# Fitting a Helix to a DUF3558 Protein

A tryptophan sat on a beta strand of our target, a DUF3558 family protein from Rhodococcus corynebacterioides. Around it lay a sheet bordered by loops and short helices, and against this surface was set a three-helix minibinder of 64 residues.

The target sequence: MAELWDPCSLPAEALEGVGVEPGVVDSTDEVLEPSARWRTCSFRGSNSVRWTIYSTDTSYADVRTSPSAREPRDTNIGDRDAVIYKGPADPVLAECFVALPTSTGAVELKIADTDGEADWLELCTRAESTARALLPYLPR

The starting binder: DEEIKKKQKELLEMFEDYLEKNPKNIDKLYNVLDLAEGMLSYGIIDEEEYNKIEEKIKELLKKN

Co-folded model of the target and the binder:
Amino acid sequence: MAELWDPCSLPAEALEGVGVEPGVVDSTDEVLEPSARWRTCSFRGSNSVRWTIYSTDTSYADVRTSPSAREPRDTNIGDRDAVIYKGPADPVLAECFVALPTSTGAVELKIADTDGEADWLELCTRAESTARALLPYLPR
Amino acid sequence: DEEIKKKQKELLEMFEDYLEKNPKNIDKLYNVLDLAEGMLSYGIIDEEEYNKIEEKIKELLKKN
């Protein structure tokens, strides 16, 4: 199994600190096991948003240049490199991603607006803020 | 190559079947979207394949 960090392992205190309901939905490991070089965990947030955290063995450079990484903006979260991006074109939901490199690949945080009220700038600001708050719990 | 494409096709069929079994469960539709986006980001599927899954999810969401 893997040496990949499991985002469902985030402790309750970390989740409470960023206003996320503990409500784990992990449907991928049972269905997509053979090629799944990633782990994922989804959470409910305030104002009808959905958070999803990915842990992958795909390199940060490859994530950053994928077709999903549209309009990427390089930044720093604490002392760590990060990229913020909008995700695939013509999306089902308005969403924003923050990705950070790890020693085994990358971690991504995604916020998605299920209600259609939030704008992209707000979503990306929340994603960056949340990544900063979670930083002590994320793998290096 | 051919093994990767075969696995890719099997994964897409699994997604479509999962969506057909759960057409009204909004959380499960979003789970499939999350997985498909991950597969696109990690190079497991291409944009054409991703768009097929996305369009199915959009269709099902309209019915809810």

The structures and mutation effects I describe all came from computation, not from experiment. Each candidate was made from the current lead, and every mutation was in the binder.

## Along the central helix

We began with N31F+S41I, which, in terms of predicted binding, made the binder superior to the starting design. Both positions lay on helix 2. Binder N31 had hydrogen-bonded to target R50, whereas phenylalanine spread across target D26, S27, T28, V31, T40 and S42. Binder I41 gave up serine's hydrogen bond to target S68, but packed against target Y85, P88 and F97 and bonded to the backbone at target S66. Burying more nonpolar surface probably paid for the lost bonds, and the pair became the current lead.

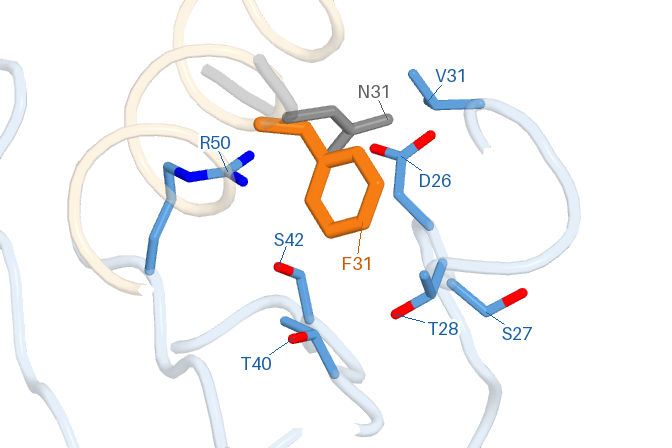
N31F near target T28, V31, T40 and R50, with the old side chain gray, the new one orange and target residues blue. Dashes in these pictures mark polar contacts in a single prediction; the text counts only contacts that most of the models share.

With M39F+Y42W+K52I installed, the binder was expected to bind better still. Binder F39 added target L32 to methionine's contact with target W38. Binder W42 lost target V63 but kept tyrosine's packing on target W38, Y54, T56 and T58, and its hydrogen bond to target E108. Position 52, on helix 3, made no lasting contact either way. The larger rings may have helped, and all three mutations went forward.

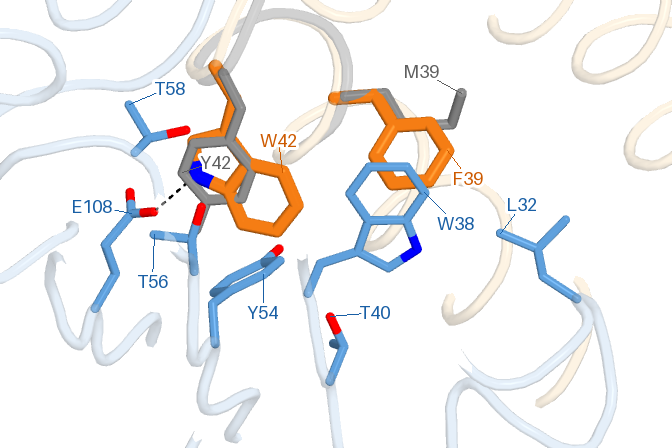
Y42W and M39F beside target L32, W38, Y54 and E108.

## Facing the target's arginine and lysine

For D34E+E37D, predicted affinity fell below the current lead's. Binder D34, midway along helix 2, had formed salt bridges with target R50 and K110 and hydrogen-bonded to target T52. Glutamate reached target S42 but lost the K110 bridge, while the shorter binder D37 left target P88. With both charges preserved, reach seemed to matter.

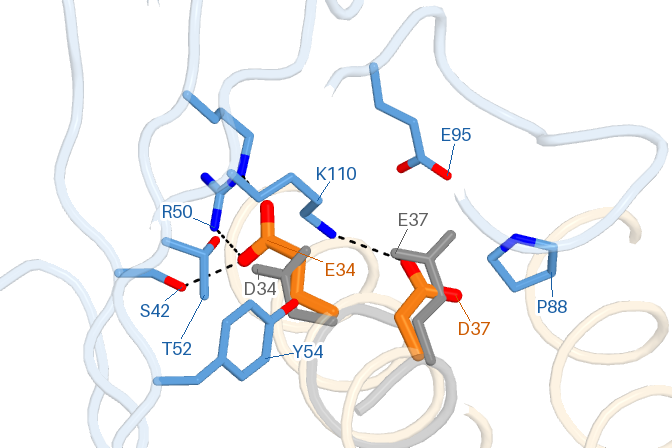
D34E and E37D among target R50, T52, P88 and K110.

The D34Y variant, modelled with the target, appeared a far weaker binder. It could not be placed reliably, so there were no new contacts to read. Presumably a bulky, neutral ring could not replace a small carboxylate between two positive charges.

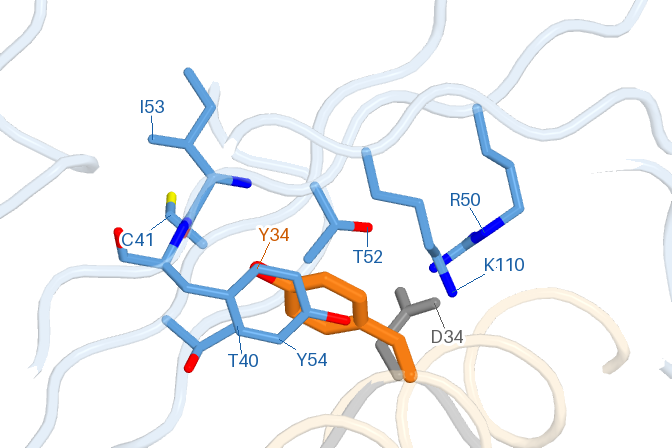
D34Y laid onto the earlier design's pose, near target R50, T52 and K110.

D34N was dropped, since it was predicted to bind worse. Asparagine, nearly aspartate's shape, hydrogen-bonded to target T52 and K110 but formed neither salt bridge. That pointed to the charge itself being valuable.

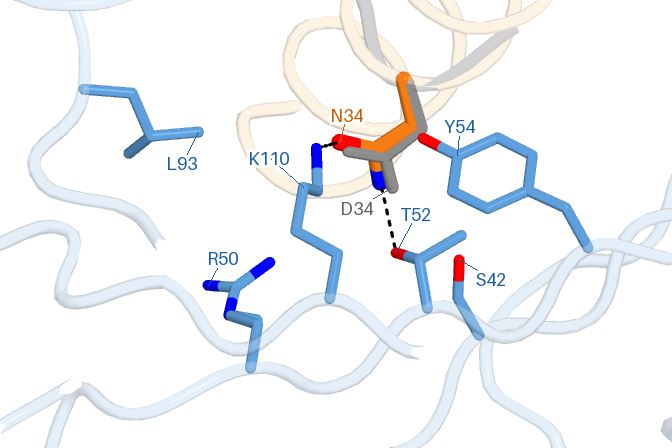
D34N with target R50, T52 and K110.

## Around the target's tryptophan and the neighbouring strand

As for L35M+F39V, these helix 2 mutations made the binder superior in the predictions. Binder M35 kept leucine's contacts with target V31 and T40 and added target W38. Binder V39 stayed on that tryptophan but released target L32. Perhaps a flexible chain and a smaller neighbour fitted the ring better together. This became the current lead.

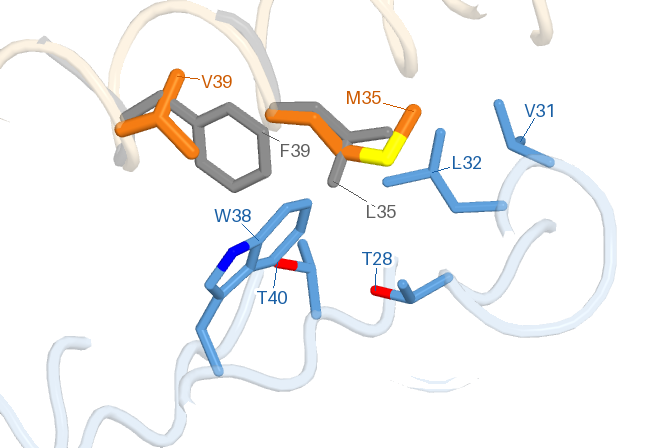
L35M and F39V near target V31, L32, W38 and T40.

Carrying K28R, the binder was expected to prove inferior. Early in helix 2, lysine had paired with both target D26 and E30, and arginine held only D26. Binder M35 also lost target V31, so keeping the charge evidently did not preserve the local fit.

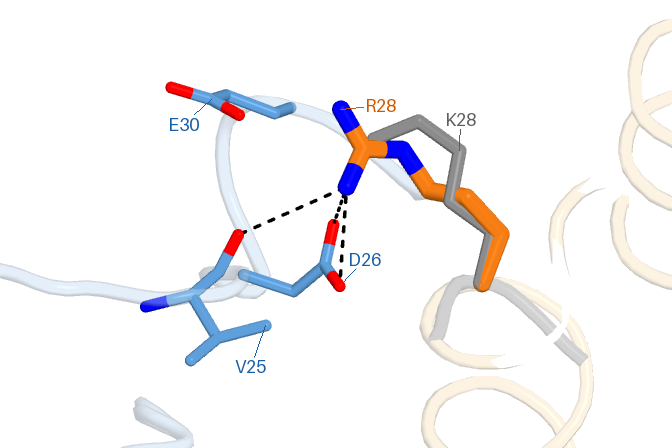
K28R beside target V25, D26 and E30.

D34V+M35Q left computed affinity greatly diminished. Binder V34 packed on target T52 and K110 without aspartate's salt bridges, and the polar binder Q35 retained target T40 but lost V31 and W38. Either loss could have hurt, and this candidate did not separate them.

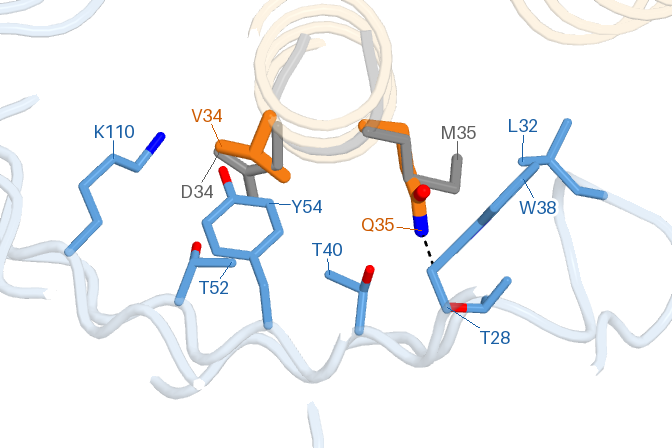
D34V and M35Q near target W38, T40, T52 and K110.

## The flanking helices

In the model, the L11M+L61Q variant seemed no different as a binder. On helix 1, methionine rested on target L32 as leucine had. On helix 3, leucine had only grazed target V92, and glutamine merely brushed V92 and L93. The current lead stayed.

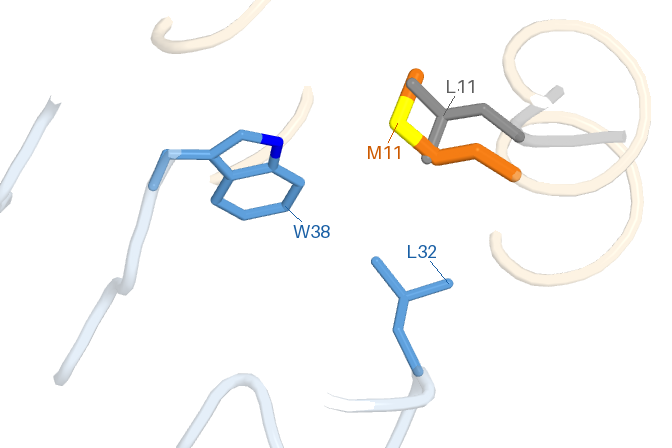
L11M with target L32 and W38.

L11V was set aside, with weaker predicted binding. Valine lost the steady contact with target L32 that leucine and methionine both made, probably because it was too short.

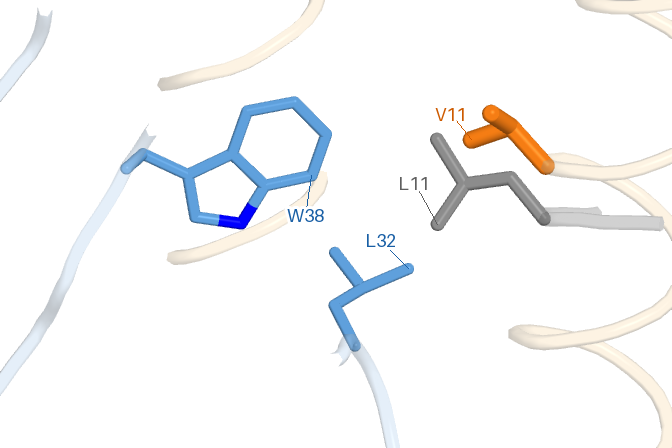
L11V with target L32 and W38.

## Across the sheet and its edges

Turning to G38Q, the predictions made this binder inferior to the current lead. Glycine, on helix 2, had hardly met target Y54. Glutamine packed on target Y54 and F97 and hydrogen-bonded to target Y85 and E108, while binder Y50 lost target P88. The added contacts did not explain the result, though a side chain here may have crowded the helix against the sheet.

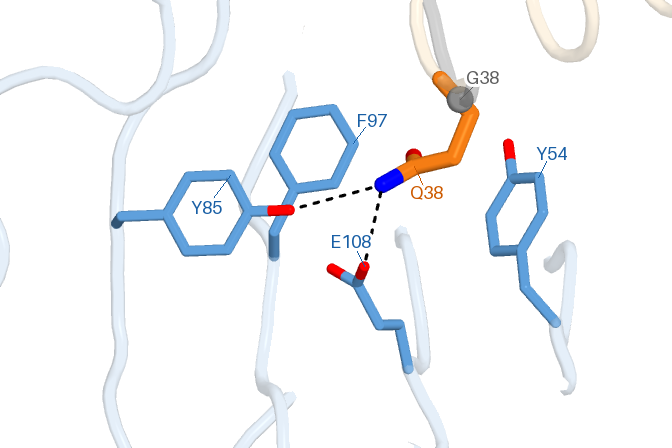
G38Q among target Y54, Y85, F97 and E108.

Once Y18V+D34L was in place, the binder was expected to be far inferior. Binder Y18, on helix 1, had touched target V31, and binder D34 had bridged target R50 and K110. No dependable complex emerged. Earlier candidates cast suspicion on the lost aspartate, but the mutations came together.

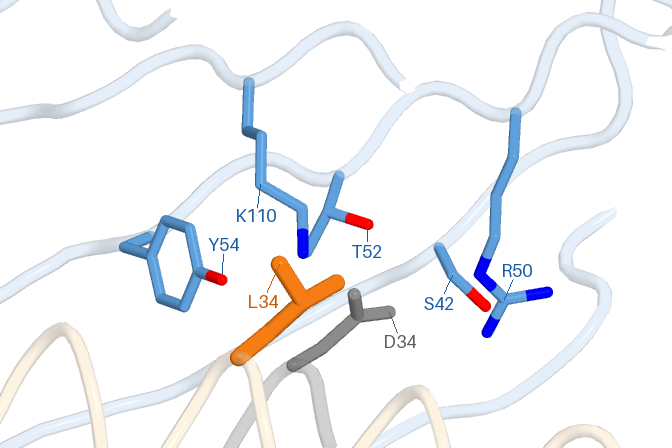
D34L laid onto the earlier design's pose, near target R50, T52 and K110.

For Y18W+E37K+Y50H, predicted affinity dropped sharply. Binder W18 still touched target V31, but binder H50, on helix 3, lost target P88. Binder E37 had bridged target K110 while sitting near the like charge of target E95. Lysine paired with target D90 and E95 instead, and binder D34 now lay near that E95. Relieving one repulsion may have disturbed the wider network, although no mutation could be singled out.

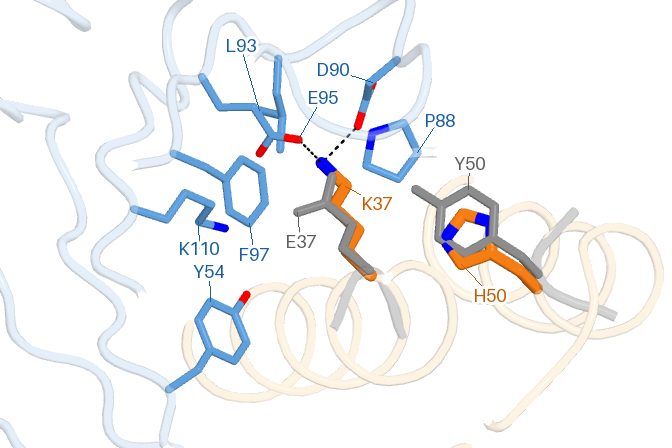
E37K and Y50H near target P88, D90, E95 and K110.

Modelled in the complex, D27E+G38S+E54D looked a weaker binder. Binder E27 kept aspartate's salt bridges to target R44 and R50 but lost a backbone hydrogen bond to R50. Binder D54, on helix 3, withdrew to a faint contact with target V92. Binder S38 packed on target Y54 and bonded to target E108, while binder D34 lost packing on target T52. Crowding at position 38 was again plausible, but not isolated.

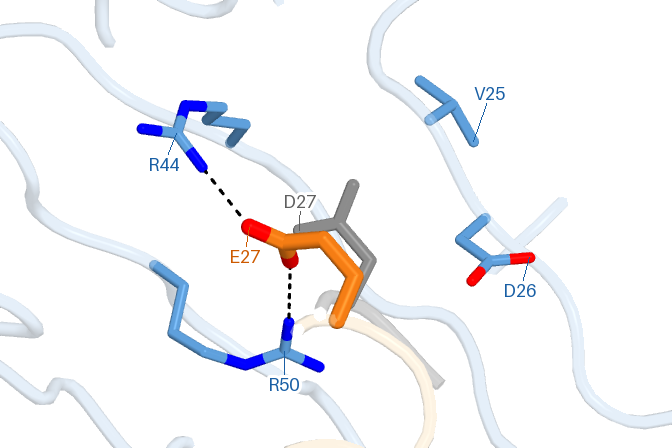
D27E beside target V25, D26, R44 and R50.

## Aromatic side chains and the rim

Y18T+W42F brought neither gain nor loss in predicted binding and was not adopted. Binder T18 let go of target V31. Binder F42 lost tryptophan's hydrogen bond to target E108, yet kept its packing, added target V63 and made a backbone hydrogen bond with target T58. The ring's packing may have mattered more than its polar group.

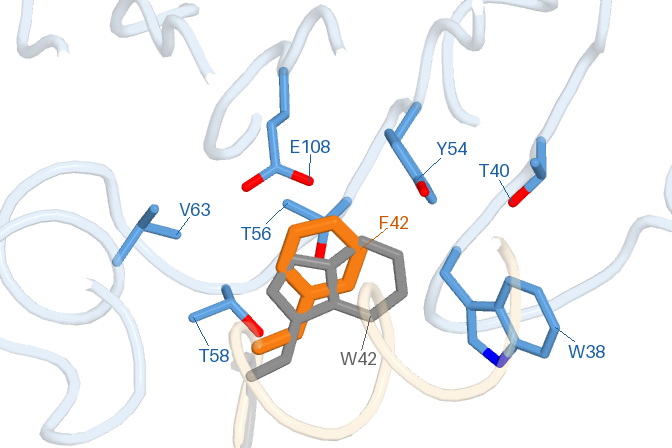
W42F among target W38, Y54, T58, V63 and E108.

Tried alone, Y18V made the binder superior in computed binding and became the current lead. Valine touched target V31 as tyrosine had, while binder K28 gained that contact and binder M35 lost it. These shifts did not clearly explain the gain. They aside, the outcome implicated D34L in the earlier pairing.

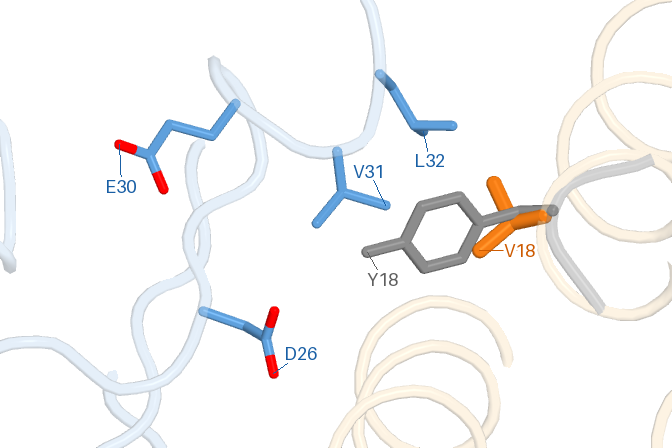
Y18V near target D26, E30, V31 and L32.

With F15L+I26V+L40V, the binder was expected to be about equivalent. Binder L15 kept target L32 but lost target W38, binder V40 kept target S68 but lost target P88, and position 26 had no stable contact before or after. New contacts, including binder I44 on target W38, may have compensated. The current lead stood.

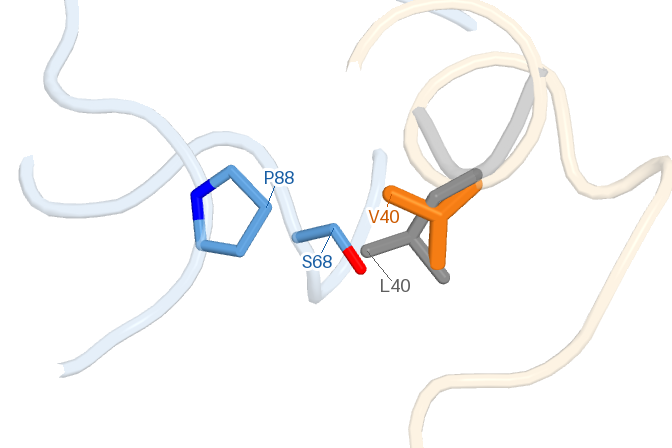
L40V with target S68 and P88.

## What this target wanted

The best design overall was the Y18V candidate, which also carried N31F, L35M, M39V, S41I, Y42W and K52I. It was predicted to bind far better than the start, with a confidently modelled interface.

Its sequence: DEEIKKKQKELLEMFEDVLEKNPKNIDKLYFVLDMAEGVLIWGIIDEEEYNIIEEKIKELLKKN

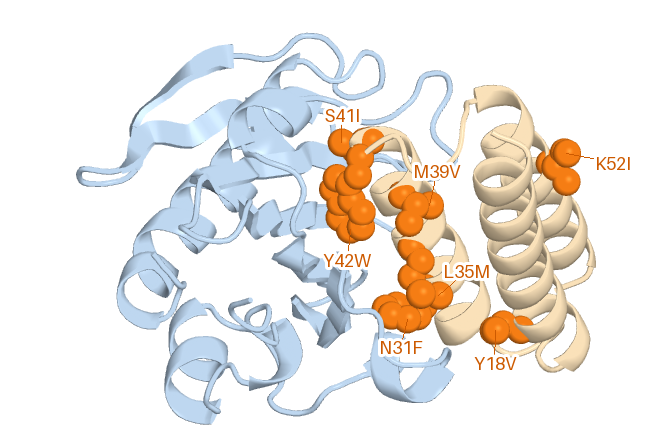
The whole final complex, with the target pale blue, the binder pale orange and side chains that differ from the start as orange spheres.

Helix 2 carried most of the interface. Most clearly, the predictions favored aspartate at binder position 34, between target R50 and K110, since every candidate that replaced it fared worse. They also favored keeping binder D27 by the target's arginines, binder K28 by target D26 and binder E37 by target K110, though only K28 was tested alone.

Around those charges, they favored nonpolar packing: binder F31 across the sheet, M35 and V39 against target W38, I41 by target F97, and an aromatic ring at binder position 42. That evidence came from combined mutations. On helix 1, valine suited position 18, while position 11 preferred the reach of leucine or methionine.

The predictions argued against removing the charge at binder position 34, assuming that similar charged residues were interchangeable, or replacing binder G38 just to add contacts.